The binder in this study covers a mixed surface on a HicB-like antitoxin domain protein from Jonquetella: one face of a helix, the strands beside it and the neighbouring loops. Hydrophobic side chains lie there among polar and charged groups, including exposed backbone.

Target sequence: MIYLFTATFTKNDVSGYNARVPDLPGCITTGKDLSDAIDQMKDAMALWLVTAEDEGLEIPTPTPQSLLHCTPDTICSVLKADTVLYRSQTDTRATRKNVSLPL

Starting design, a 70-residue minibinder: NNSRKEKRRLRRERFEFIAALEKEPPEGKLSEEQIKKFVEILSKVRKDELFDEKYAELFLEAVLEIIEKQ

Here is the predicted structure of the unmutated complex.
């Protein structure tokens, strides 16, 4: 499935960024810079959603970014996750061998 | 030394812990076994060179929010 959630990015006390998705409890990661933190959160958010799908959990409705309190020291950005694509990219043997073209 | 594979493995462990709590929310507090697992996960996260106390606070807040959602 395709999901859109707002992630937040705040400089940490060391040299990088802490990232979280407020609507997804415990969806938290770090990155050495903002670019890395965005890449890490794209992976983390997809993994969180795959885990929730597999466990049959109800996935929260995204809070619109306009309703989130983004302080001046916090960067907020909407991220997209595609759990079907993520599974195909992280399931390395059985799925790829059995999938024929063109998708 | 944290590789991308190790970082993803530790991330999966954390998310599986969170999912288990959401599937069977504890009543008001974590069990002794759940506390042991939480501490174990935090000890692994503290080894990350990018770790700070704000990260630990965010993870704790996430767990507490699940407990209180009951």
């Amino acid at each position: 499935m395709i999901y859109l959630f707002t992630a937040t990015f705040t400089k940490n006390d060391v040299s990088g960024y802490n990232a979280r998705v407020p609507d997804l409890p415990g969806c938290i990661t770090t990155g050495k810079d903002l670019s890395d933190a965005i890449d890490q959160m794209k992976d983390a958010m997809a993994l969180w959603l795959v885990t929730a799908e597999d466990e049959g959990l109800e996935i929260p409705t995204p809070t619109p970014q306009s309703l989130l309190h983004c302080t001046p020291d916090t960067i907020c950005s909407v991220l997209k996750a595609d759990t079907v694509l993520y599974r195909s990219q992280t399931d390395t043997r059985a799925t790829r061998k059995n999938v024929s073209l063109p998708l | 030394n944290n590789s991308r594979k190790e970082k993803r493995r530790l991330r999966r462990e954390r998310f599986e812990f969170i999912a288990a709590l959401e599937k069977e929310p504890p009543e008001g507090k974590l069990s002794e076994e759940q506390i042991k697992k939480f501490v174990e996960i935090l000890s692994k996260v503290r080894k990350d060179e990018l770790f700070d106390e704000k990260y630990a606070e965010l993870f704790l807040e996430a767990v507490l929010e699940i407990i209180e959602k009951q």

The binder's first helix lies along the target helix, with binder Arg11 reaching target Thr29, Gln40 and Asp43, and binder Phe15 resting against target Ala44, Leu47 and Trp48. Its third helix covers the target strand from Ile28 to Thr30. All structures and outcomes here come from computation, and none has been measured in an experiment. Each variant is built on and compared with the template, the best design up to that point.

## Variant 1

Two changes fall in the binder's third helix: Leu58 to Val and Ile66 to Leu. Leu58 lies against target Arg20 and Ile28, and Ile66 against target Pro25. The calculation strongly disfavors the pair, and no reliable binding pose emerges. Valine is shorter than leucine and less suited to a helix, which may matter, but either change could be responsible.

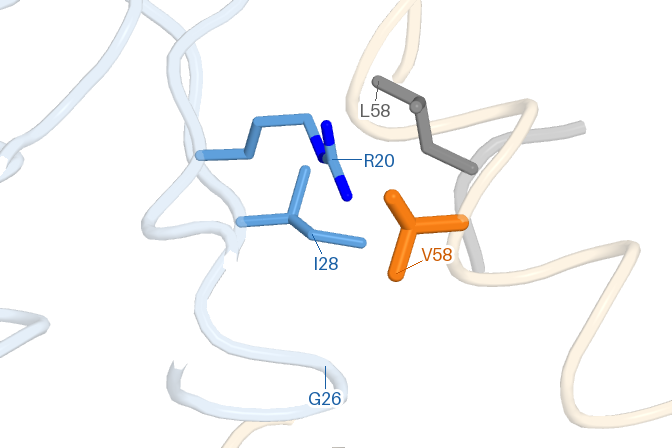
Leu58 to Val, overlaid on the template's pose near target Arg20, Gly26 and Ile28, with the old side chain gray, the new one orange and the target's residues blue. These views use one predicted model apiece and draw its polar contacts as dashes; a bond that most other predictions lack is treated as absent in the text.

## Variant 2

Ile35 to Glu, in the second helix, is combined with Tyr55 to Glu and Leu58 to Met in the third. Ile35 has no lasting target contact, Tyr55 covers target Ile28, Thr29 and Thr30, and Leu58 touches target Arg20 and Ile28. The modelled interface improves, and all three changes enter the template.

Binder Glu55 hydrogen-bonds to target Thr29 and Thr30, including the Thr30 backbone, while Met58 lies on target Asn18 and Ile28. Glu35 stays off the interface. A carboxylate plausibly suits these hydroxyl and backbone donors better than a ring does, although the credit cannot be divided among the changes.

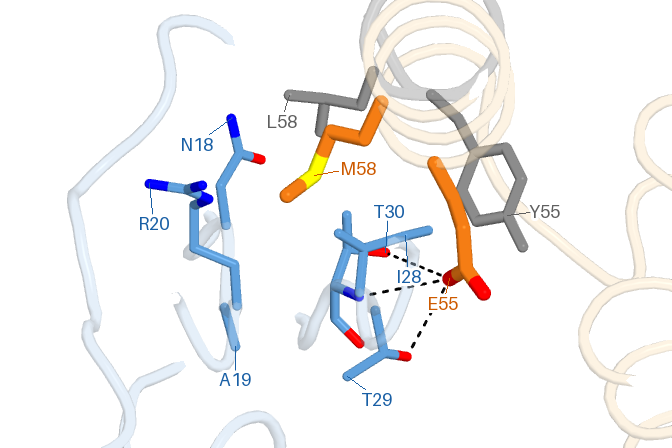
Tyr55 to Glu and Leu58 to Met, with the old binder overlaid on the new pose, near target Asn18, Arg20, Ile28, Thr29 and Thr30.

## Variant 3

The changes are Glu22 to Ile in the first helix and Asp52 to Ser in the loop before the third. Glu22 rests on target Pro25 and Leu57, and Asp52 touches and hydrogen-bonds to target Thr30. Together they are predicted to be advantageous, and both are carried forward.

Ile22 has the same two neighbours, and Ser52 keeps the hydrogen bond. A hydrocarbon probably fits between proline and leucine better than a charge does, though the serine may also contribute.

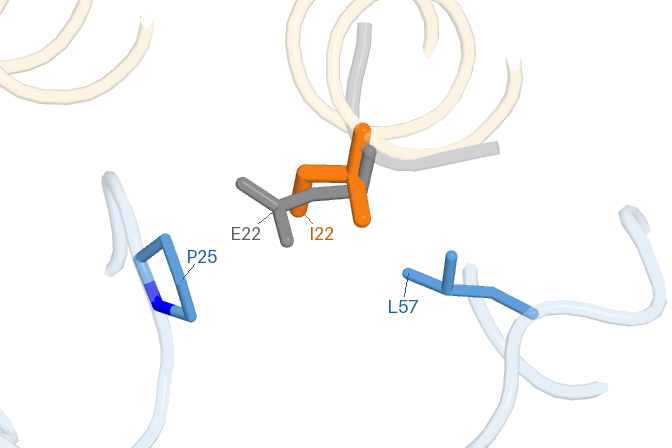
Glu22 to Ile beside target Pro25 and Leu57.

## Variant 4

Phe15 to Tyr adds a hydroxyl to the ring that sits among target Ala44, Leu47, Trp48 and Thr51. The modelled interface deteriorates sharply. The binder shifts, Tyr15 retains only target Leu47 and Thr51, and binder Arg11 loses its hydrogen bond to target Gln40. This largely nonpolar site seems to lack the room or the polar partner that a hydroxyl needs.

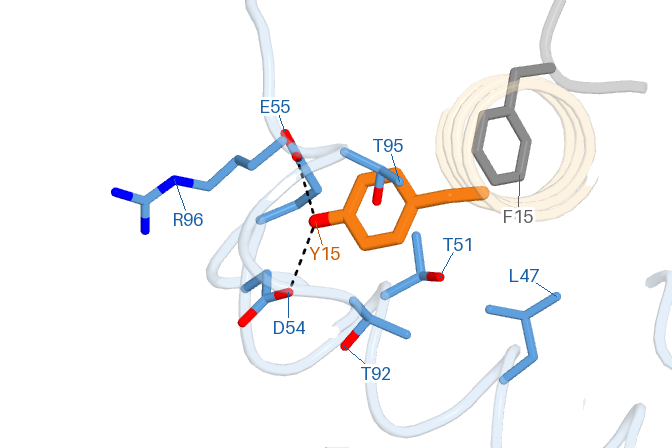
Phe15 to Tyr, with the old binder overlaid on the new pose, near target Leu47, Thr51, Asp54 and Glu55.

## Variant 5

Lys7 to Val is paired with Glu65 to Asp. Lys7, in the first helix, hydrogen-bonds to target Gln40, and Glu65, in the third, forms a salt bridge with target Arg20. The pair is predicted to be tolerated, with no clear gain, so the template stands. Neither new residue keeps a steady contact, which suggests that these two polar links contribute little.

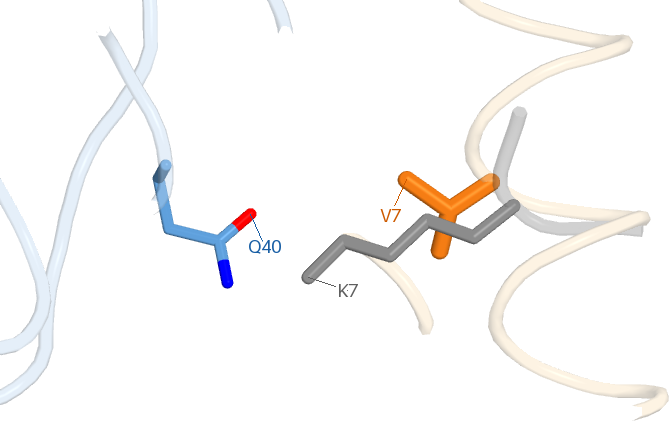
Lys7 to Val near target Gln40.

## Variant 6

Lys5 to Gly and Glu16 to Arg both alter the first helix. Lys5 has no regular target partner, while Glu16 touches target Thr51 and sits near the like charge of target Glu55. The variant is disfavored by the calculation.

Arg16 still touches Thr51 but forms no salt bridge, and binder Arg12 loses contact with target Asp54. Any relief of repulsion may be outweighed by glycine loosening the helix, or by another positive charge on an arginine-rich stretch.

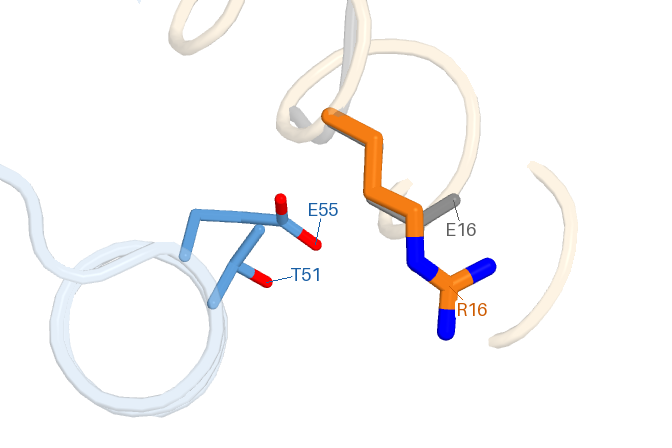
Glu16 to Arg near target Thr51 and Glu55.

## Variant 7

Arg9 to Lys preserves the charge at a first-helix position with no steady target contact. It is predicted to be severely damaging, and the binder cannot be placed with confidence. The contacts do not explain so large an effect.

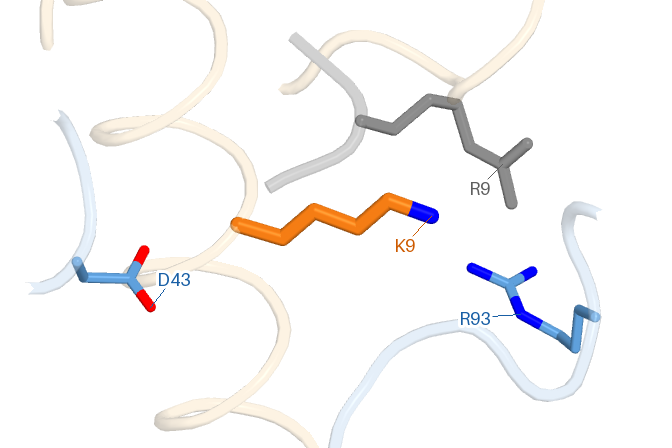
Arg9 to Lys, overlaid on the template's pose, with target Asp43 and Arg93.

## Variant 8

Ile22 to Arg accompanies Glu55 to Ser. Ile22 lies on target Pro25 and Leu57, and binder Glu55 hydrogen-bonds to target Thr29 and Thr30. The modelled interface deteriorates.

Arg22 leaves Pro25, touches target Trp48 and Leu57, and bonds to the backbone of target Glu58. Ser55 only grazes the strand. Serine is probably too short to replace glutamate, though the charge at position 22 may share the blame.

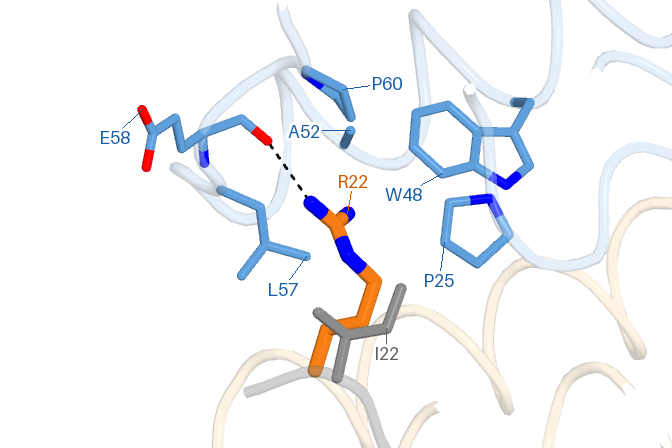
Ile22 to Arg among target Pro25, Trp48, Leu57 and Glu58.

## Variant 9

The first helix receives Arg9 to Leu and Lys23 to Glu. Arg9 has no steady partner, whereas Lys23 touches target Leu57 and hydrogen-bonds to the backbone of target Glu55. The calculation strongly disfavors the variant and yields no dependable pose. Glutamate cannot donate that bond and would bring a negative charge toward an acidic residue, but replacing Arg9 could be enough by itself.

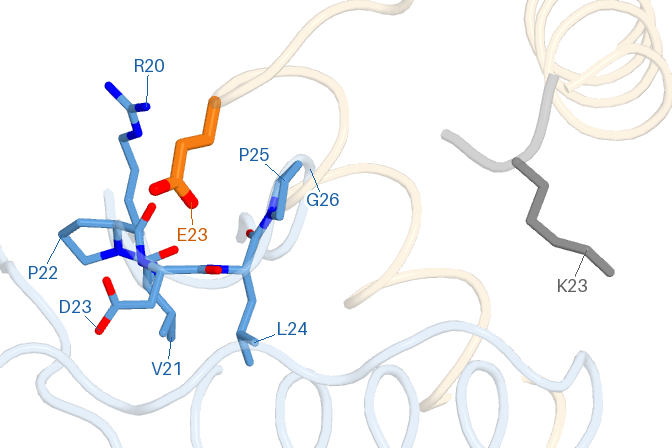
Lys23 to Glu, overlaid on the template's pose, with the target stretch from Arg20 to Gly26.

## Variant 10

Phe15 to Tyr is combined with Ala20 to Asn in the first helix and Lys69 to Gln in the third. Only Phe15 has steady contacts, with target Ala44, Leu47, Trp48 and Thr51. The set is predicted to be highly damaging.

Tyr15 keeps only Trp48 and Thr51, and binder Arg8, Arg12 and Lys23 each lose a contact. Both tyrosine variants give up target Ala44, consistent with a ring that no longer seats fully.

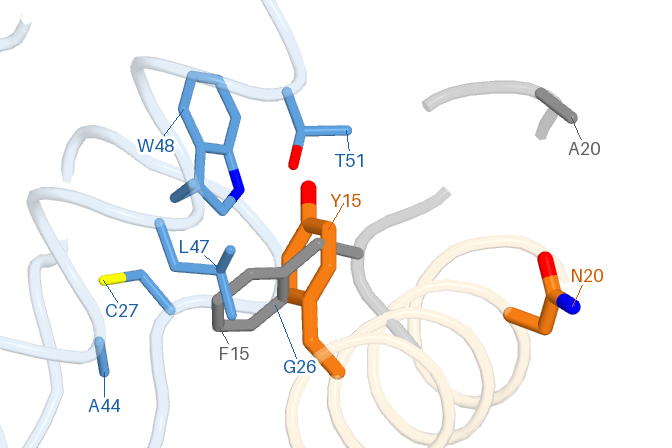
Phe15 to Tyr and Ala20 to Asn, with target Ala44, Leu47, Trp48 and Thr51.

## Variant 11

Asp48 to Ser removes a charge from the binder's second helix, at a position with no lasting target contact. The change is favored by the calculation and joins the template. Ser48 makes no steady contact either, so the interface offers no explanation. An effect on the binder's own shape or net charge is possible.

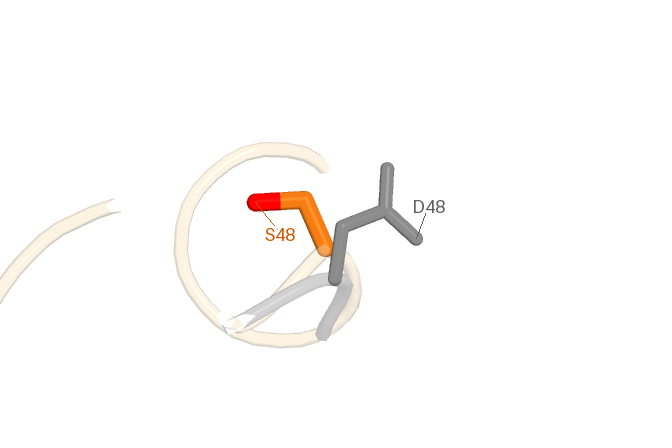
Asp48 to Ser, with no target residue close enough to be drawn.

## Variant 12

Arg11 to Tyr replaces a first-helix residue that hydrogen-bonds to target Thr29 and Gln40, pairs with Asp43, and lies along Ala44 and Leu47. The calculation disfavors it. Tyr11 retains only the Thr29 bond, and binder Glu55 loses its own bond to that threonine. Arginine's long stem and charged, multi-donor tip apparently serve this site in ways a phenol cannot.

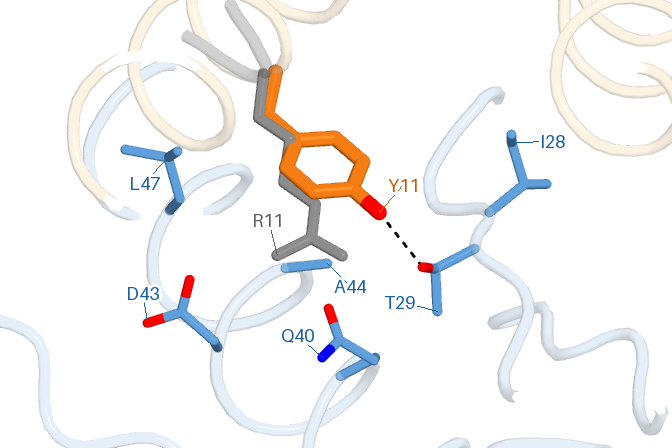
Arg11 to Tyr among target Thr29, Gln40, Asp43, Ala44 and Leu47.

## Variant 13

Ile22 to Val trims one carbon from the side chain touching target Pro25 and Leu57. The modelled interface is essentially unchanged, and the template keeps isoleucine. Val22 reaches both partners, while the salt bridge to target Glu55 passes from binder Lys23 to Arg12. Either branched hydrophobe seems adequate here.

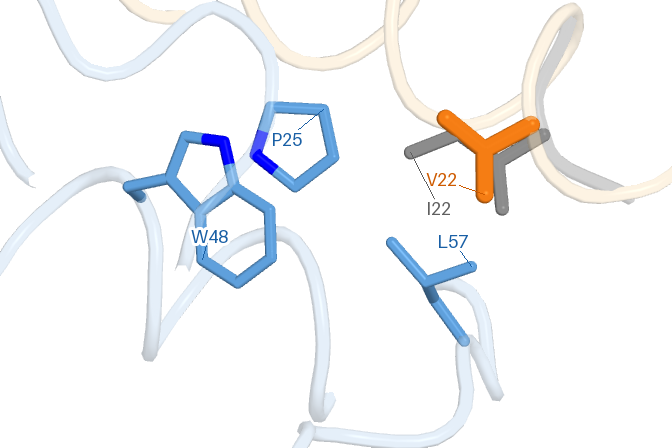
Ile22 to Val near target Pro25, Trp48 and Leu57.

## Variant 14

Arg9 to Lys comes with two third-helix changes, Lys54 to Glu and Glu55 to His. Arg9 has no steady contact, Lys54 touches target Asn18 and Thr30, and binder Glu55 bonds to target Thr29 and Thr30. The combination is predicted to be damaging.

His55 covers the strand without hydrogen bonds, Glu54 moves to target Asn12, and binder Arg14 loses its bond to the target Ile28 backbone. These lost bonds are a likely cause. Lys9 remains off the interface, yet a pose survives here, so its drastic effect in variant 7 deserves caution.

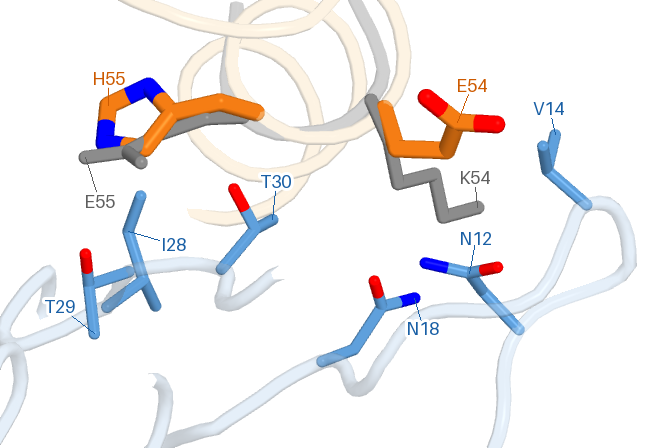
Glu55 to His and Lys54 to Glu near target Asn12, Asn18, Ile28, Thr29 and Thr30.

## Variant 15

Glu55 to Leu, on its own, replaces the binder carboxylate bonded to target Thr29 and Thr30 with a hydrocarbon of similar size. The modelled interface deteriorates. Leu55 rests on target Ile28 and Thr29 without hydrogen bonding, and binder Ser52 and Lys54 both let go of Thr30. This is the clearest evidence that packing alone does not satisfy this strand.

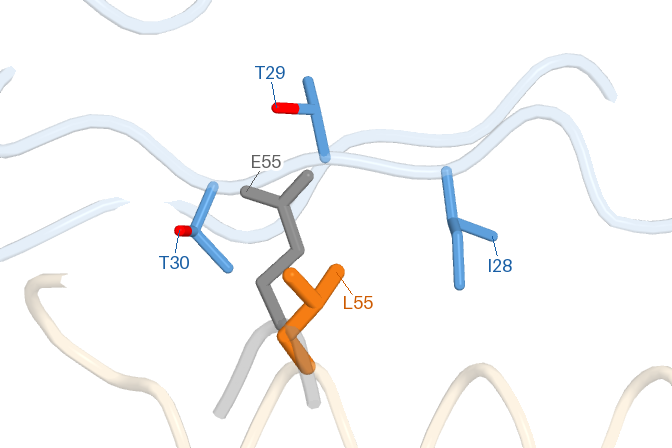
Glu55 to Leu against target Ile28, Thr29 and Thr30.

## Variant 16

Glu55 to Val and Glu65 to Asp shorten two third-helix side chains. Binder Glu55 bonds to target Thr29 and Thr30, while Glu65 now only brushes target Arg20. The pair is disfavored by the calculation.

Val55 scarcely reaches the strand, Asp65 has no steady contact, and binder Ser52 again loses its bond to Thr30. Since Asp65 was part of a tolerated variant, valine is the likelier cause.

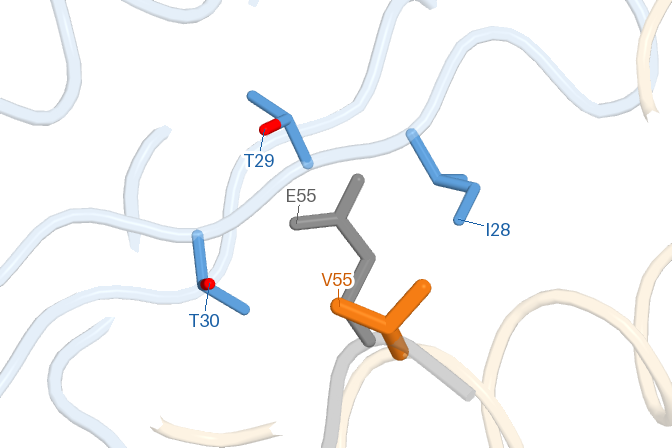
Glu55 to Val beside target Ile28, Thr29 and Thr30.

## Variant 17

Arg9 to Gly and Glu13 to Phe in the first helix join Lys54 to Thr in the third. Of the old residues, only Lys54 has steady contacts, with target Asn18 and Thr30. The modelled interface deteriorates markedly.

The pose shifts, none of the new residues holds a target contact, and binder Arg8 loses its salt bridge to target Asp43. Glycine may weaken the helix, and threonine may be too short, but their effects cannot be separated from that of Phe13.

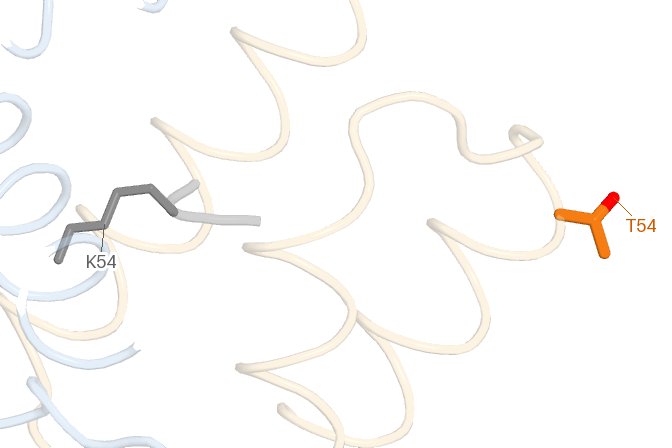
Lys54 to Thr, with the old binder overlaid on the new pose and no target residue close enough to be drawn.

## Variant 18

Glu6 to Asp, Glu13 to Asp and Ile22 to Val each shorten a first-helix side chain. The glutamates have no regular target partners, and Ile22 touches target Pro25 and Leu57. The changes are predicted to be tolerated without clear benefit, and the template is retained.

Val22 again keeps both contacts, and the aspartates stay off the interface. Salt bridges from binder Arg8 to target Asp43 and from binder Lys23 to target Glu55 disappear, suggesting that neither is essential.

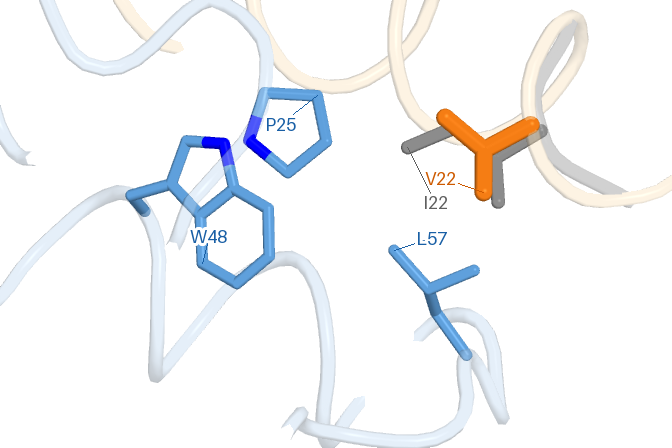
Ile22 to Val with target Pro25, Trp48 and Leu57.

## What the target wants

The best design is variant 11, which carries Glu22 to Ile, Ile35 to Glu, Asp48 to Ser, Asp52 to Ser, Tyr55 to Glu and Leu58 to Met. Its interface is modelled with confidence, and the calculation strongly favors it over the starting design.

Final sequence: NNSRKEKRRLRRERFEFIAALIKEPPEGKLSEEQEKKFVEILSKVRKSELFSEKEAEMFLEAVLEIIEKQ

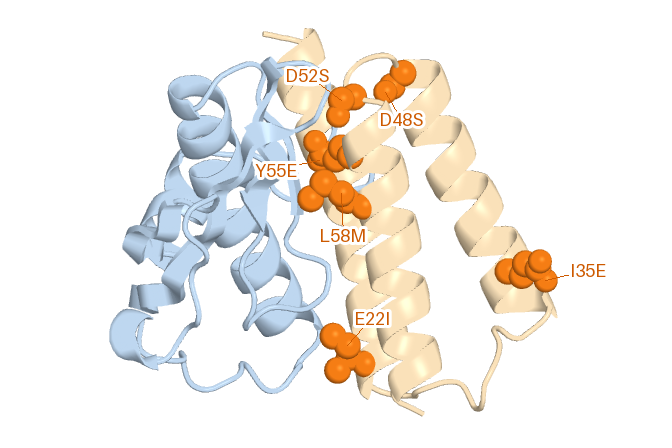
The whole final complex, with the target pale blue, the binder pale orange and the side chains that differ from the start as orange spheres.

The predictions favor three main anchors on the binder. Phe15 supplies a nonpolar ring against target Ala44, Leu47, Trp48 and Thr51. Arg11 links target Thr29 to Gln40 and Asp43. Glu55 offers a long hydrogen-bond acceptor to target Thr29 and Thr30.

Around these, the favored design has a branched hydrophobe at binder position 22, where isoleucine or valine fits target Pro25 and Leu57. Binder Ser52, Lys54 and Met58 cover the target strands, and binder Arg8, Arg12 and Lys23 meet the acidic residues along the target helix, though none of these six was tested alone. Binder Ser48 helps for reasons the contacts do not reveal, and the links from binder Lys7 and Glu65 appear dispensable.

The predictions argue against tyrosine at binder position 11 or 15, and against short or nonpolar replacements for binder Glu55. Glycine in the first helix is suspect, although it only appeared alongside other changes. Binder Arg9 is best left in place, since every variant that replaces it is disfavored even though it has no steady contact with the target.